Side-chain swaps in a nanobody against an HTH merR-type domain-containing protein

The target, an HTH merR-type domain-containing protein: MTSGHPLPRDPEPSLTIAQVAERTGLSHDTLRYYEKAGLIERVGRTTGNQRRYDTADLAWLEFLLRLRETGMSIADMQCFARLRAEGDTTVADRLAMLREHRADLAGRIRALRRNAAALDDKIDHYERLLHERQTGTDGPA

The starting nanobody, numbered sequentially along its chain: QVQLVESGGGLVQPGRSLRLSCAASGYFNGFSPIAWYRQAPGKQRELVASINIQGGIKYADSVKGRFTISRDNGKNTVYLQMNSLKPEDTAVYYCNVGLVFYWGQGTQVTVSS

The two are predicted to dock like this:
Amino acid sequence: MTSGHPLPRDPEPSLTIAQVAERTGLSHDTLRYYEKAGLIERVGRTTGNQRRYDTADLAWLEFLLRLRETGMSIADMQCFARLRAEGDTTVADRLAMLREHRADLAGRIRALRRNAAALDDKIDHYERLLHERQTGTDGPA
Amino acid sequence: QVQLVESGGGLVQPGRSLRLSCAASGYFNGFSPIAWYRQAPGKQRELVASINIQGGIKYADSVKGRFTISRDNGKNTVYLQMNSLKPEDTAVYYCNVGLVFYWGQGTQVTVSS
């Protein structure tokens, strides 16, 4: 089974750093930092061409960006990347890291939900004040 | 692999609207970049609209103010609302989801009186 259309006829089956920056919203400097930090494989220039990210690089980068967006520290991401580079023998260790991260995220989600509920109460309060003002009675803030 | 199926194309008169849909098999969410491209006969594929991973939206100059890209992660669906269509919008439209290059079969949009 293939995606419903043959792969694009793009003569370059990989992305340049500029295309990756556009798709991710990251700067060139951030991508270079990820390379320097060991988070992604260093991608050298070919003769006359820019750096290229192949399919495996892009899948890995997409996953790393999910970890970063959900609050994983750079240090933990580096640890994960090192374990990944060691191969299949570290799958259990990597799973444990992801489970711990998911548990931390769950705790932060619960806290944000409580804060959102408190904000809803405050919004209700101000909606009542605004309604009273529109009917000729203003209350204190 | 991700499979993409575009739909919603058709033949319409100038000035009318169409809503293109792209159903993506597999999981994606707000972290997946999305894009619509189009290709007119004899021309190269061009970017029409995109949402990057950080939520930044970009439109081709020729469609700004007329087209709107969006997504519904609950249905694994990407949309392109196309208003005020012009004959120069005639093309096969393709969606693209994620950083890995997968393309759908495309959906034909023809704007003609």

All structures and binding effects described here came from computational prediction, and none was measured in a laboratory.

1. The first candidate swapped N to Y at position 52, in CDR2, which was predicted to destabilize the complex. N52 had rested against target R23, T24 and G25, whereas the tyrosine version could not be placed reliably. The ring may have been too large for that spot. The starting design remained the template, the best design so far and the base for the next swap.

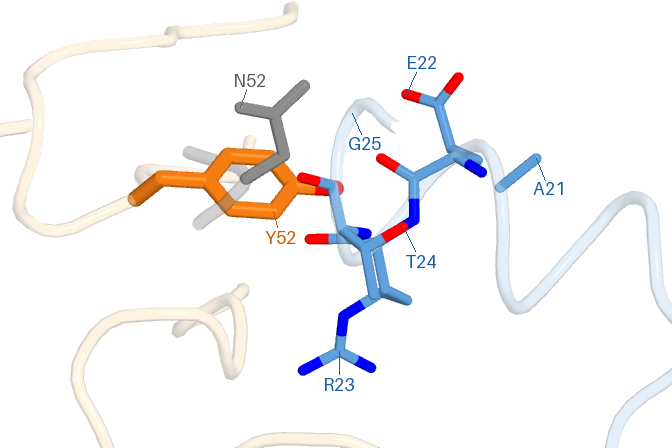
N to Y at position 52, laid onto the earlier pose, with the old side chain gray, the new one orange and target residues A21 to G25 blue. Each close-up shows one of several predicted models, with close polar atoms joined by dashes; the text follows the consensus of the predictions, so the two can differ.

2. With L to Y at position 99 and Y to Q at position 102, both in CDR3, the modelled complex was looser than the template's. L99 had nestled among target R23, T24, L58, L61 and E62, while Y102 had no consistent partner. No dependable pose emerged. Disturbing the leucine's partly hydrophobic seat was a plausible cause, but the swaps were not separated, and both were dropped.

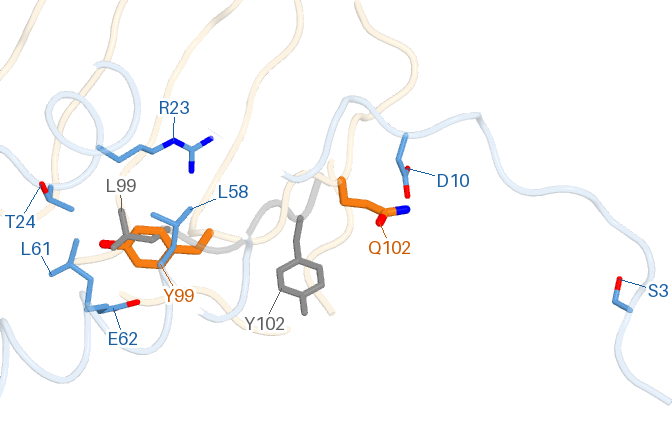
L to Y at position 99 and Y to Q at position 102, with target R23, T24, L58, L61 and E62.

3. Swapping I to D at position 53, in CDR2, compromised predicted affinity. I53 had lain against target T24 and formed a backbone-to-backbone hydrogen bond with target R23. With aspartate the binding arrangement became uncertain, perhaps because a charged group is costly to shield from water. Isoleucine stayed.

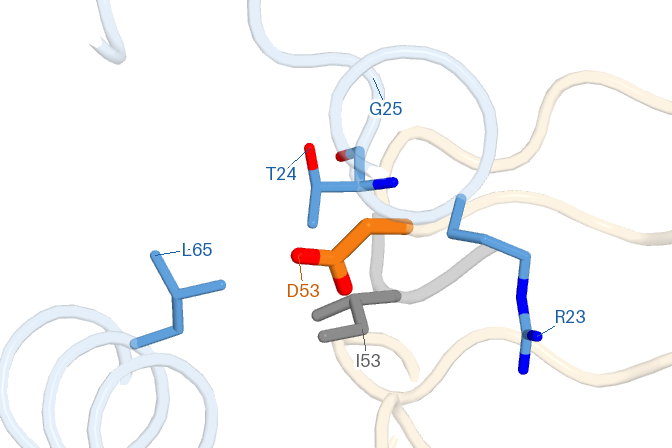
I to D at position 53, with target R23, T24, G25 and L65.

4. With I to V at position 34, in CDR1, and F to Q at position 101, in CDR3, the binder was expected to bind more avidly. Position 34 only grazed target R23 before and after. Q101 kept the contact F101 had made with target L15 and added a backbone-to-backbone hydrogen bond with target E12, while binder V100 and Y102 reached target P11. CDR3 seemed to fit this target loop better, although neither swap could be credited alone. Both entered the template.

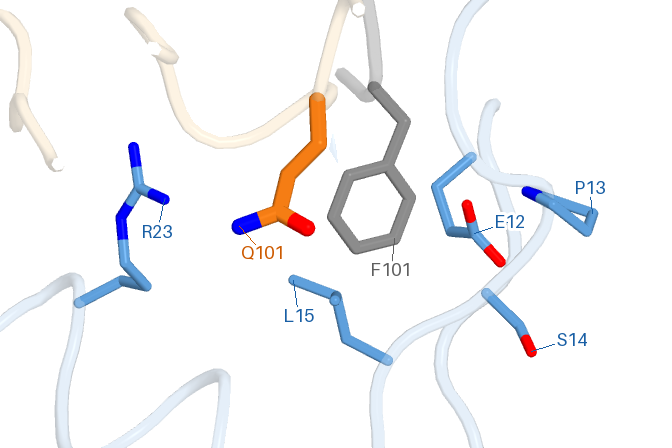
F to Q at position 101, with target E12, P13, S14, L15 and R23.

5. Following Y to W at position 102, the binder was predicted to bind about as tightly as the template. Tyrosine had touched target P11, and tryptophan found no lasting contact, which suggested that this interaction contributed little. The template kept Y102.

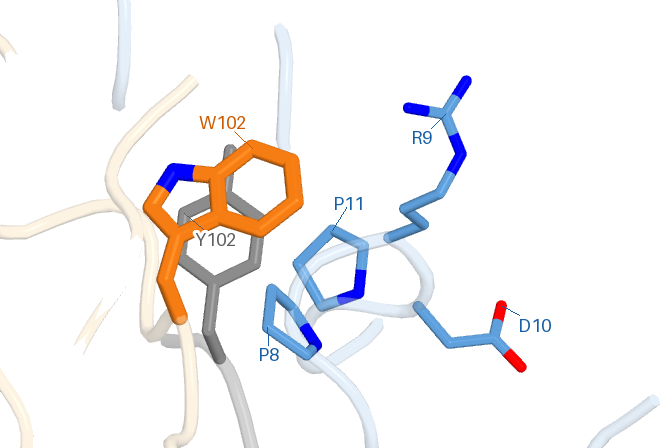
Y to W at position 102, with target P8, R9, D10 and P11.

6. With S to D at position 32, in CDR1, the modelled binder held the target less firmly. Serine had only brushed target E62 and R66. Aspartate formed a salt bridge with R66 but also brought its negative charge close to E62, and the repulsion may have outweighed the attraction. Elsewhere, contact with target P11 was lost by binder V100 and gained by W103. The swap was discarded.

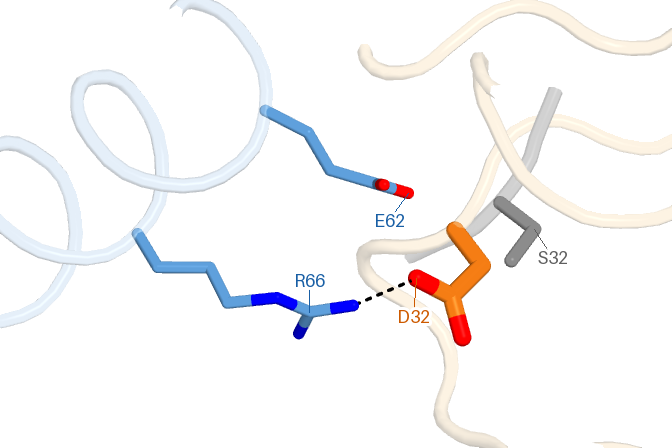
S to D at position 32, with target E62 and R66.

7. Swapping L to F at position 99 greatly destabilized the predicted complex. Leucine had fitted against target R23, T24, L61 and E62, but the phenylalanine candidate had no trustworthy placement. Both side chains are hydrophobic, so size and shape probably mattered here, with a flat ring unable to replace a smaller, branched chain. L99 stayed.

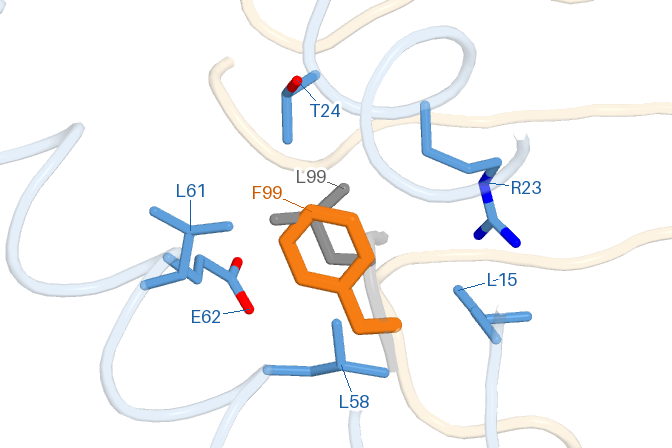
L to F at position 99, with target L15, R23, T24, L58, L61 and E62.

8. The complex bearing P to W at position 33, in CDR1, was computed to be tighter than the template's. Tryptophan preserved proline's contact with target R23 but not its backbone hydrogen bond. The binder shifted: its N96 and G98 also lost their hydrogen bonds to R23, Q101 gained one, and V100 left target P11. A broad aromatic face can pair well with arginine, which may have helped offset the losses. This candidate became the template.

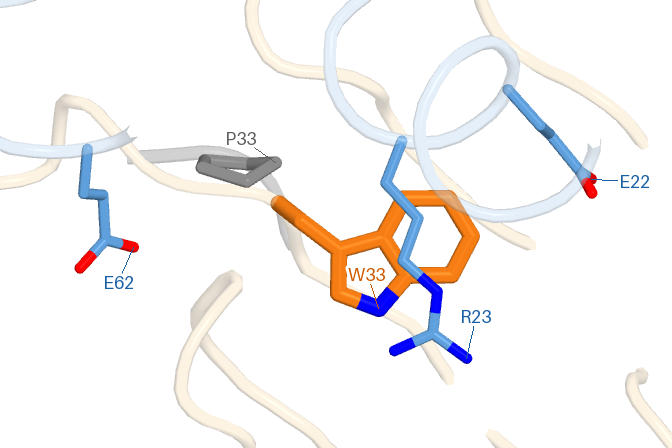
P to W at position 33, with target E22, R23 and E62.

9. The swap of F to E at position 31, in CDR1, left predicted affinity about the same. Phenylalanine had leaned on target L65, R66 and E69, whereas glutamate scarcely reached R66. The pose moved, and binder S32 gained a hydrogen bond to target E62, possibly compensating for the missing ring. The template retained F31.

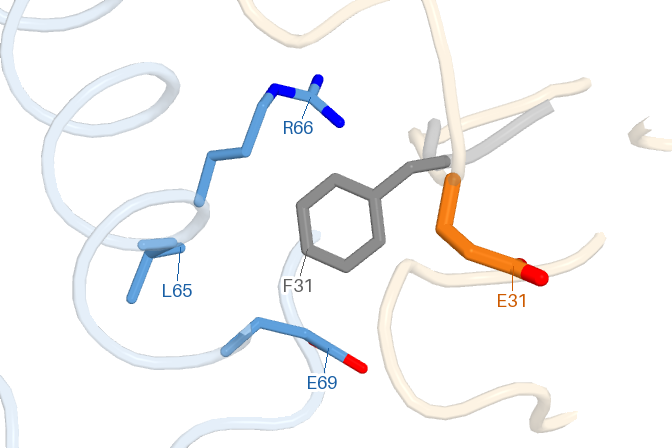
F to E at position 31, with target L65, R66 and E69.

10. With W to Y at position 33, the binder was expected to bind much as before. Tyrosine lay against target R23 as tryptophan had, consistent with either aromatic ring suiting the arginine. W33 was kept.

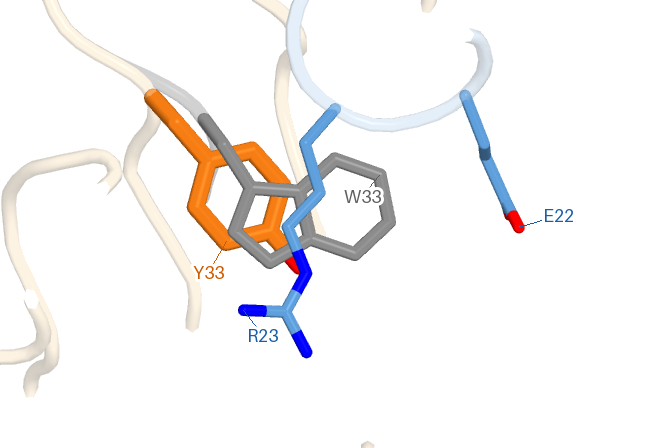
W to Y at position 33, with target E22 and R23.

11. Following I to V at position 53 and L to K at position 99, the binder was predicted to bind far less tightly. In the template, I53 had engaged target R23 and T24, and L99 had occupied its seat beside target L58 and L61, with a backbone hydrogen bond to E62. The candidate yielded no reliable pose. A charge among those leucines was probably unfavorable, though shortening residue 53 could also have hurt. Neither swap was kept.

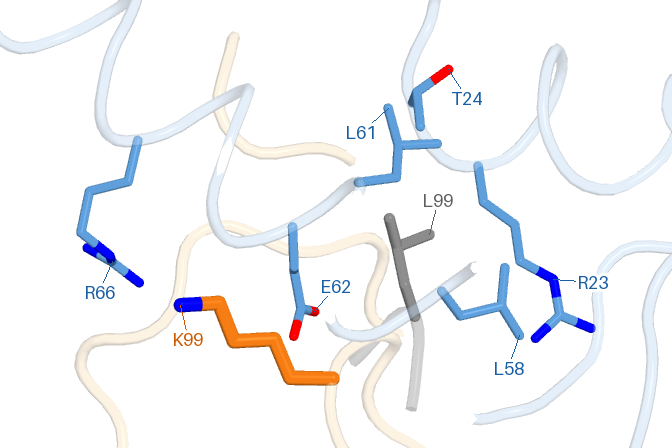
L to K at position 99, laid onto the earlier pose, with target R23, T24, L58, L61, E62 and R66.

12. With Q to N at position 54, in CDR2, and L to V at position 99, the modelled binder held the target much less firmly. Q54 had touched target G25, and L99 had bridged target R23 and T24 to the helix carrying L61. Each swap removed just one carbon, yet the binder's placement became doubtful. Lost reach at either position might have been responsible. The template was unchanged.

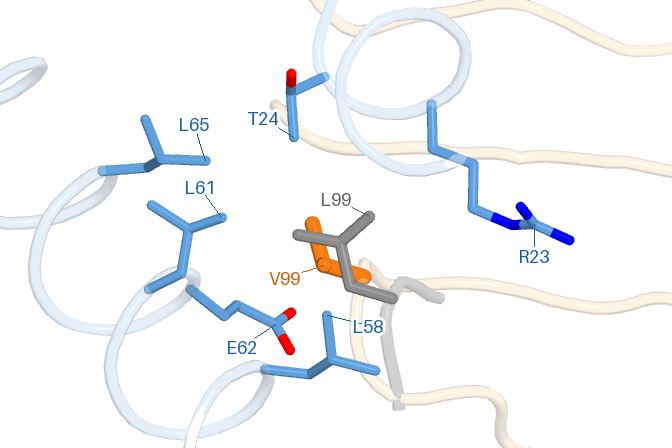
L to V at position 99, with target R23, T24, L58, L61, E62 and L65.

13. Swapping F to Y at position 28, in CDR1, was predicted to stabilize the complex. Neither ring made a persistent contact with the target, and the gains appeared elsewhere. Binder F31 formed a backbone hydrogen bond to target R66, binder S32 a hydrogen bond to target E62, and binder K58 a salt bridge with target E22. The added hydroxyl may have acted indirectly through the loop's shape. Y28 joined the template.

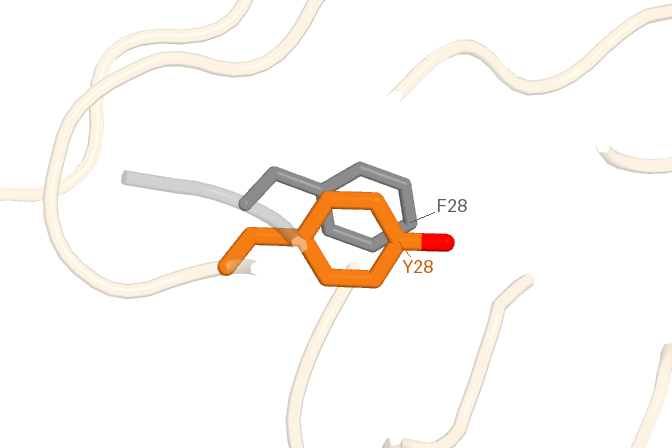
F to Y at position 28, with no target residue near enough to be drawn.

14. The complex bearing N to L at position 52 and L to S at position 99 was computed to be far looser than the template's. N52 had touched target R23 and hydrogen-bonded to the backbone of target E22, a bond that a leucine side chain cannot make. Serine offered little of the nonpolar surface that L99 had presented to target L58 and L61. Either loss could have mattered, but there was no credible pose to inspect. Both swaps were dropped.

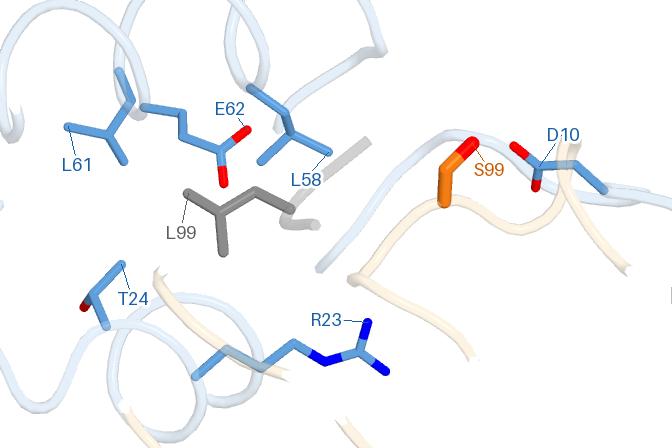
L to S at position 99, laid onto the earlier pose, with target R23, T24, L58, L61 and E62.

15. Swapping I to F at position 53 together with L to Y at position 99 severely compromised predicted affinity. F53 kept the backbone bond with target R23 and the contact with T24, and extended to target E62 and L65. Y99, however, left the leucine's seat and met only target A59. As the pose shifted, binder Q54 gained a hydrogen bond to the backbone of target G25, while binder F31 lost its contacts with target L65 and E69 and its bond to R66. The new contacts apparently could not replace the old, and the template stood.

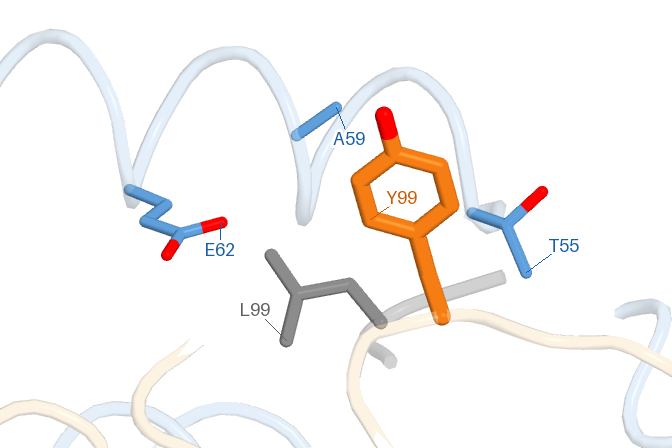
L to Y at position 99, with the old binder laid onto the new pose beside target T55, A59 and E62.

16. With G to S at position 30, in CDR1, the binder was expected to bind far less avidly. Glycine had no regular partner, serine only skimmed target R66, and binder F31 lost its backbone hydrogen bond to that arginine. These small changes did not readily explain so large a drop. The candidate was set aside.

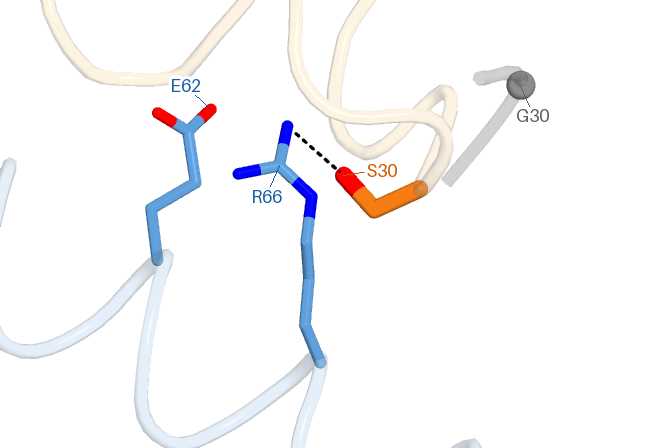
G to S at position 30, with the old binder laid onto the new pose beside target E62 and R66.

17. Following N to I at position 29 and G to S at position 30, both in CDR1, the binder was predicted to bind more tightly. Residue 29 had no stable target contact before or after. The pose shifted and S30 formed a backbone hydrogen bond to target R66, while binder F31 and S32 lost their bonds to target R66 and E62, respectively. Since serine alone had fared poorly, I29 made the difference in this pairing, perhaps by reshaping the loop, though it was never tried alone. Both swaps were carried forward.

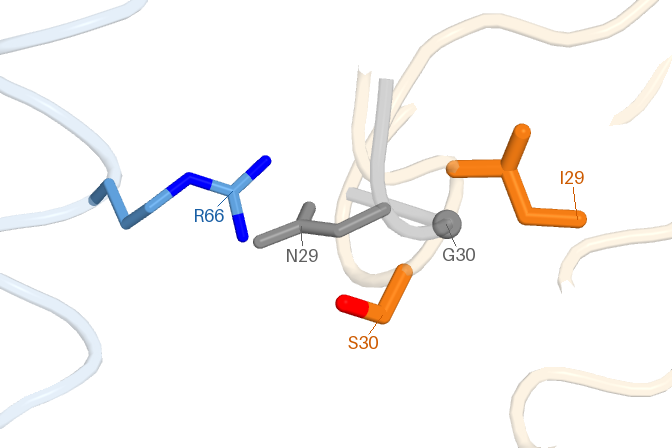
N to I at position 29 and G to S at position 30, with target R66.

Candidate 17 was the best overall, combining Y28, I29, S30, W33, V34 and Q101. Its interface was modelled with confidence, and its predicted binding was far better than the starting design's.

Its sequence: QVQLVESGGGLVQPGRSLRLSCAASGYYISFSWVAWYRQAPGKQRELVASINIQGGIKYADSVKGRFTISRDNGKNTVYLQMNSLKPEDTAVYYCNVGLVQYWGQGTQVTVSS

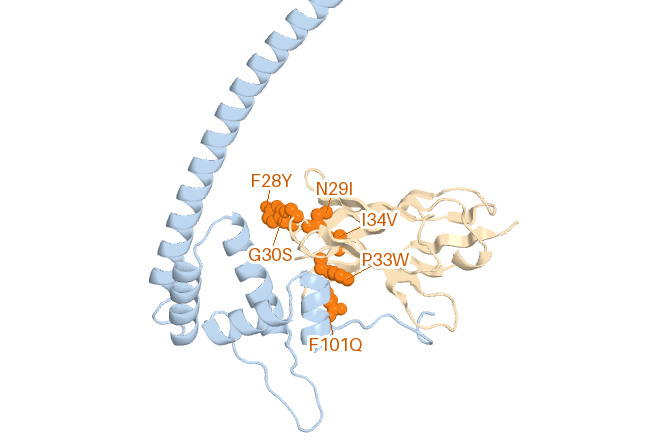
The whole final complex, with the target pale blue, the binder pale orange and the side chains that differ from the start as orange spheres.

The predictions favored a binder that surrounded target R23 and T24 and reached the neighboring helix. The clearest preference was for leucine at binder position 99, which touched both residues along with target L58, L61 and E62, while V100 beside it covered target T55, L58 and A59. Every candidate with an aromatic, charged or smaller residue at 99 fared worse, although only phenylalanine was tested alone. Around target R23, the favored binder residues were a compact, polar N52, a nonpolar I53 bonded through its backbone, an aromatic W or Y at 33, and a hydrogen-bonding Q101, which arrived together with V34. Binder Q54 met target T24 and G25, and positively charged binder K58 paired with target E22.

In CDR1, the predictions favored Y28 together with the I29 and S30 pair, leaving binder Y27 hydrogen-bonded to target E62 and the S30 backbone to target R66. Binder positions 31 and 102 each tolerated the one swap tried there in isolation. The predictions argued against replacing L99, and against a bulky ring at 52, aspartate at 32 or 53, and serine at 30 without isoleucine at 29.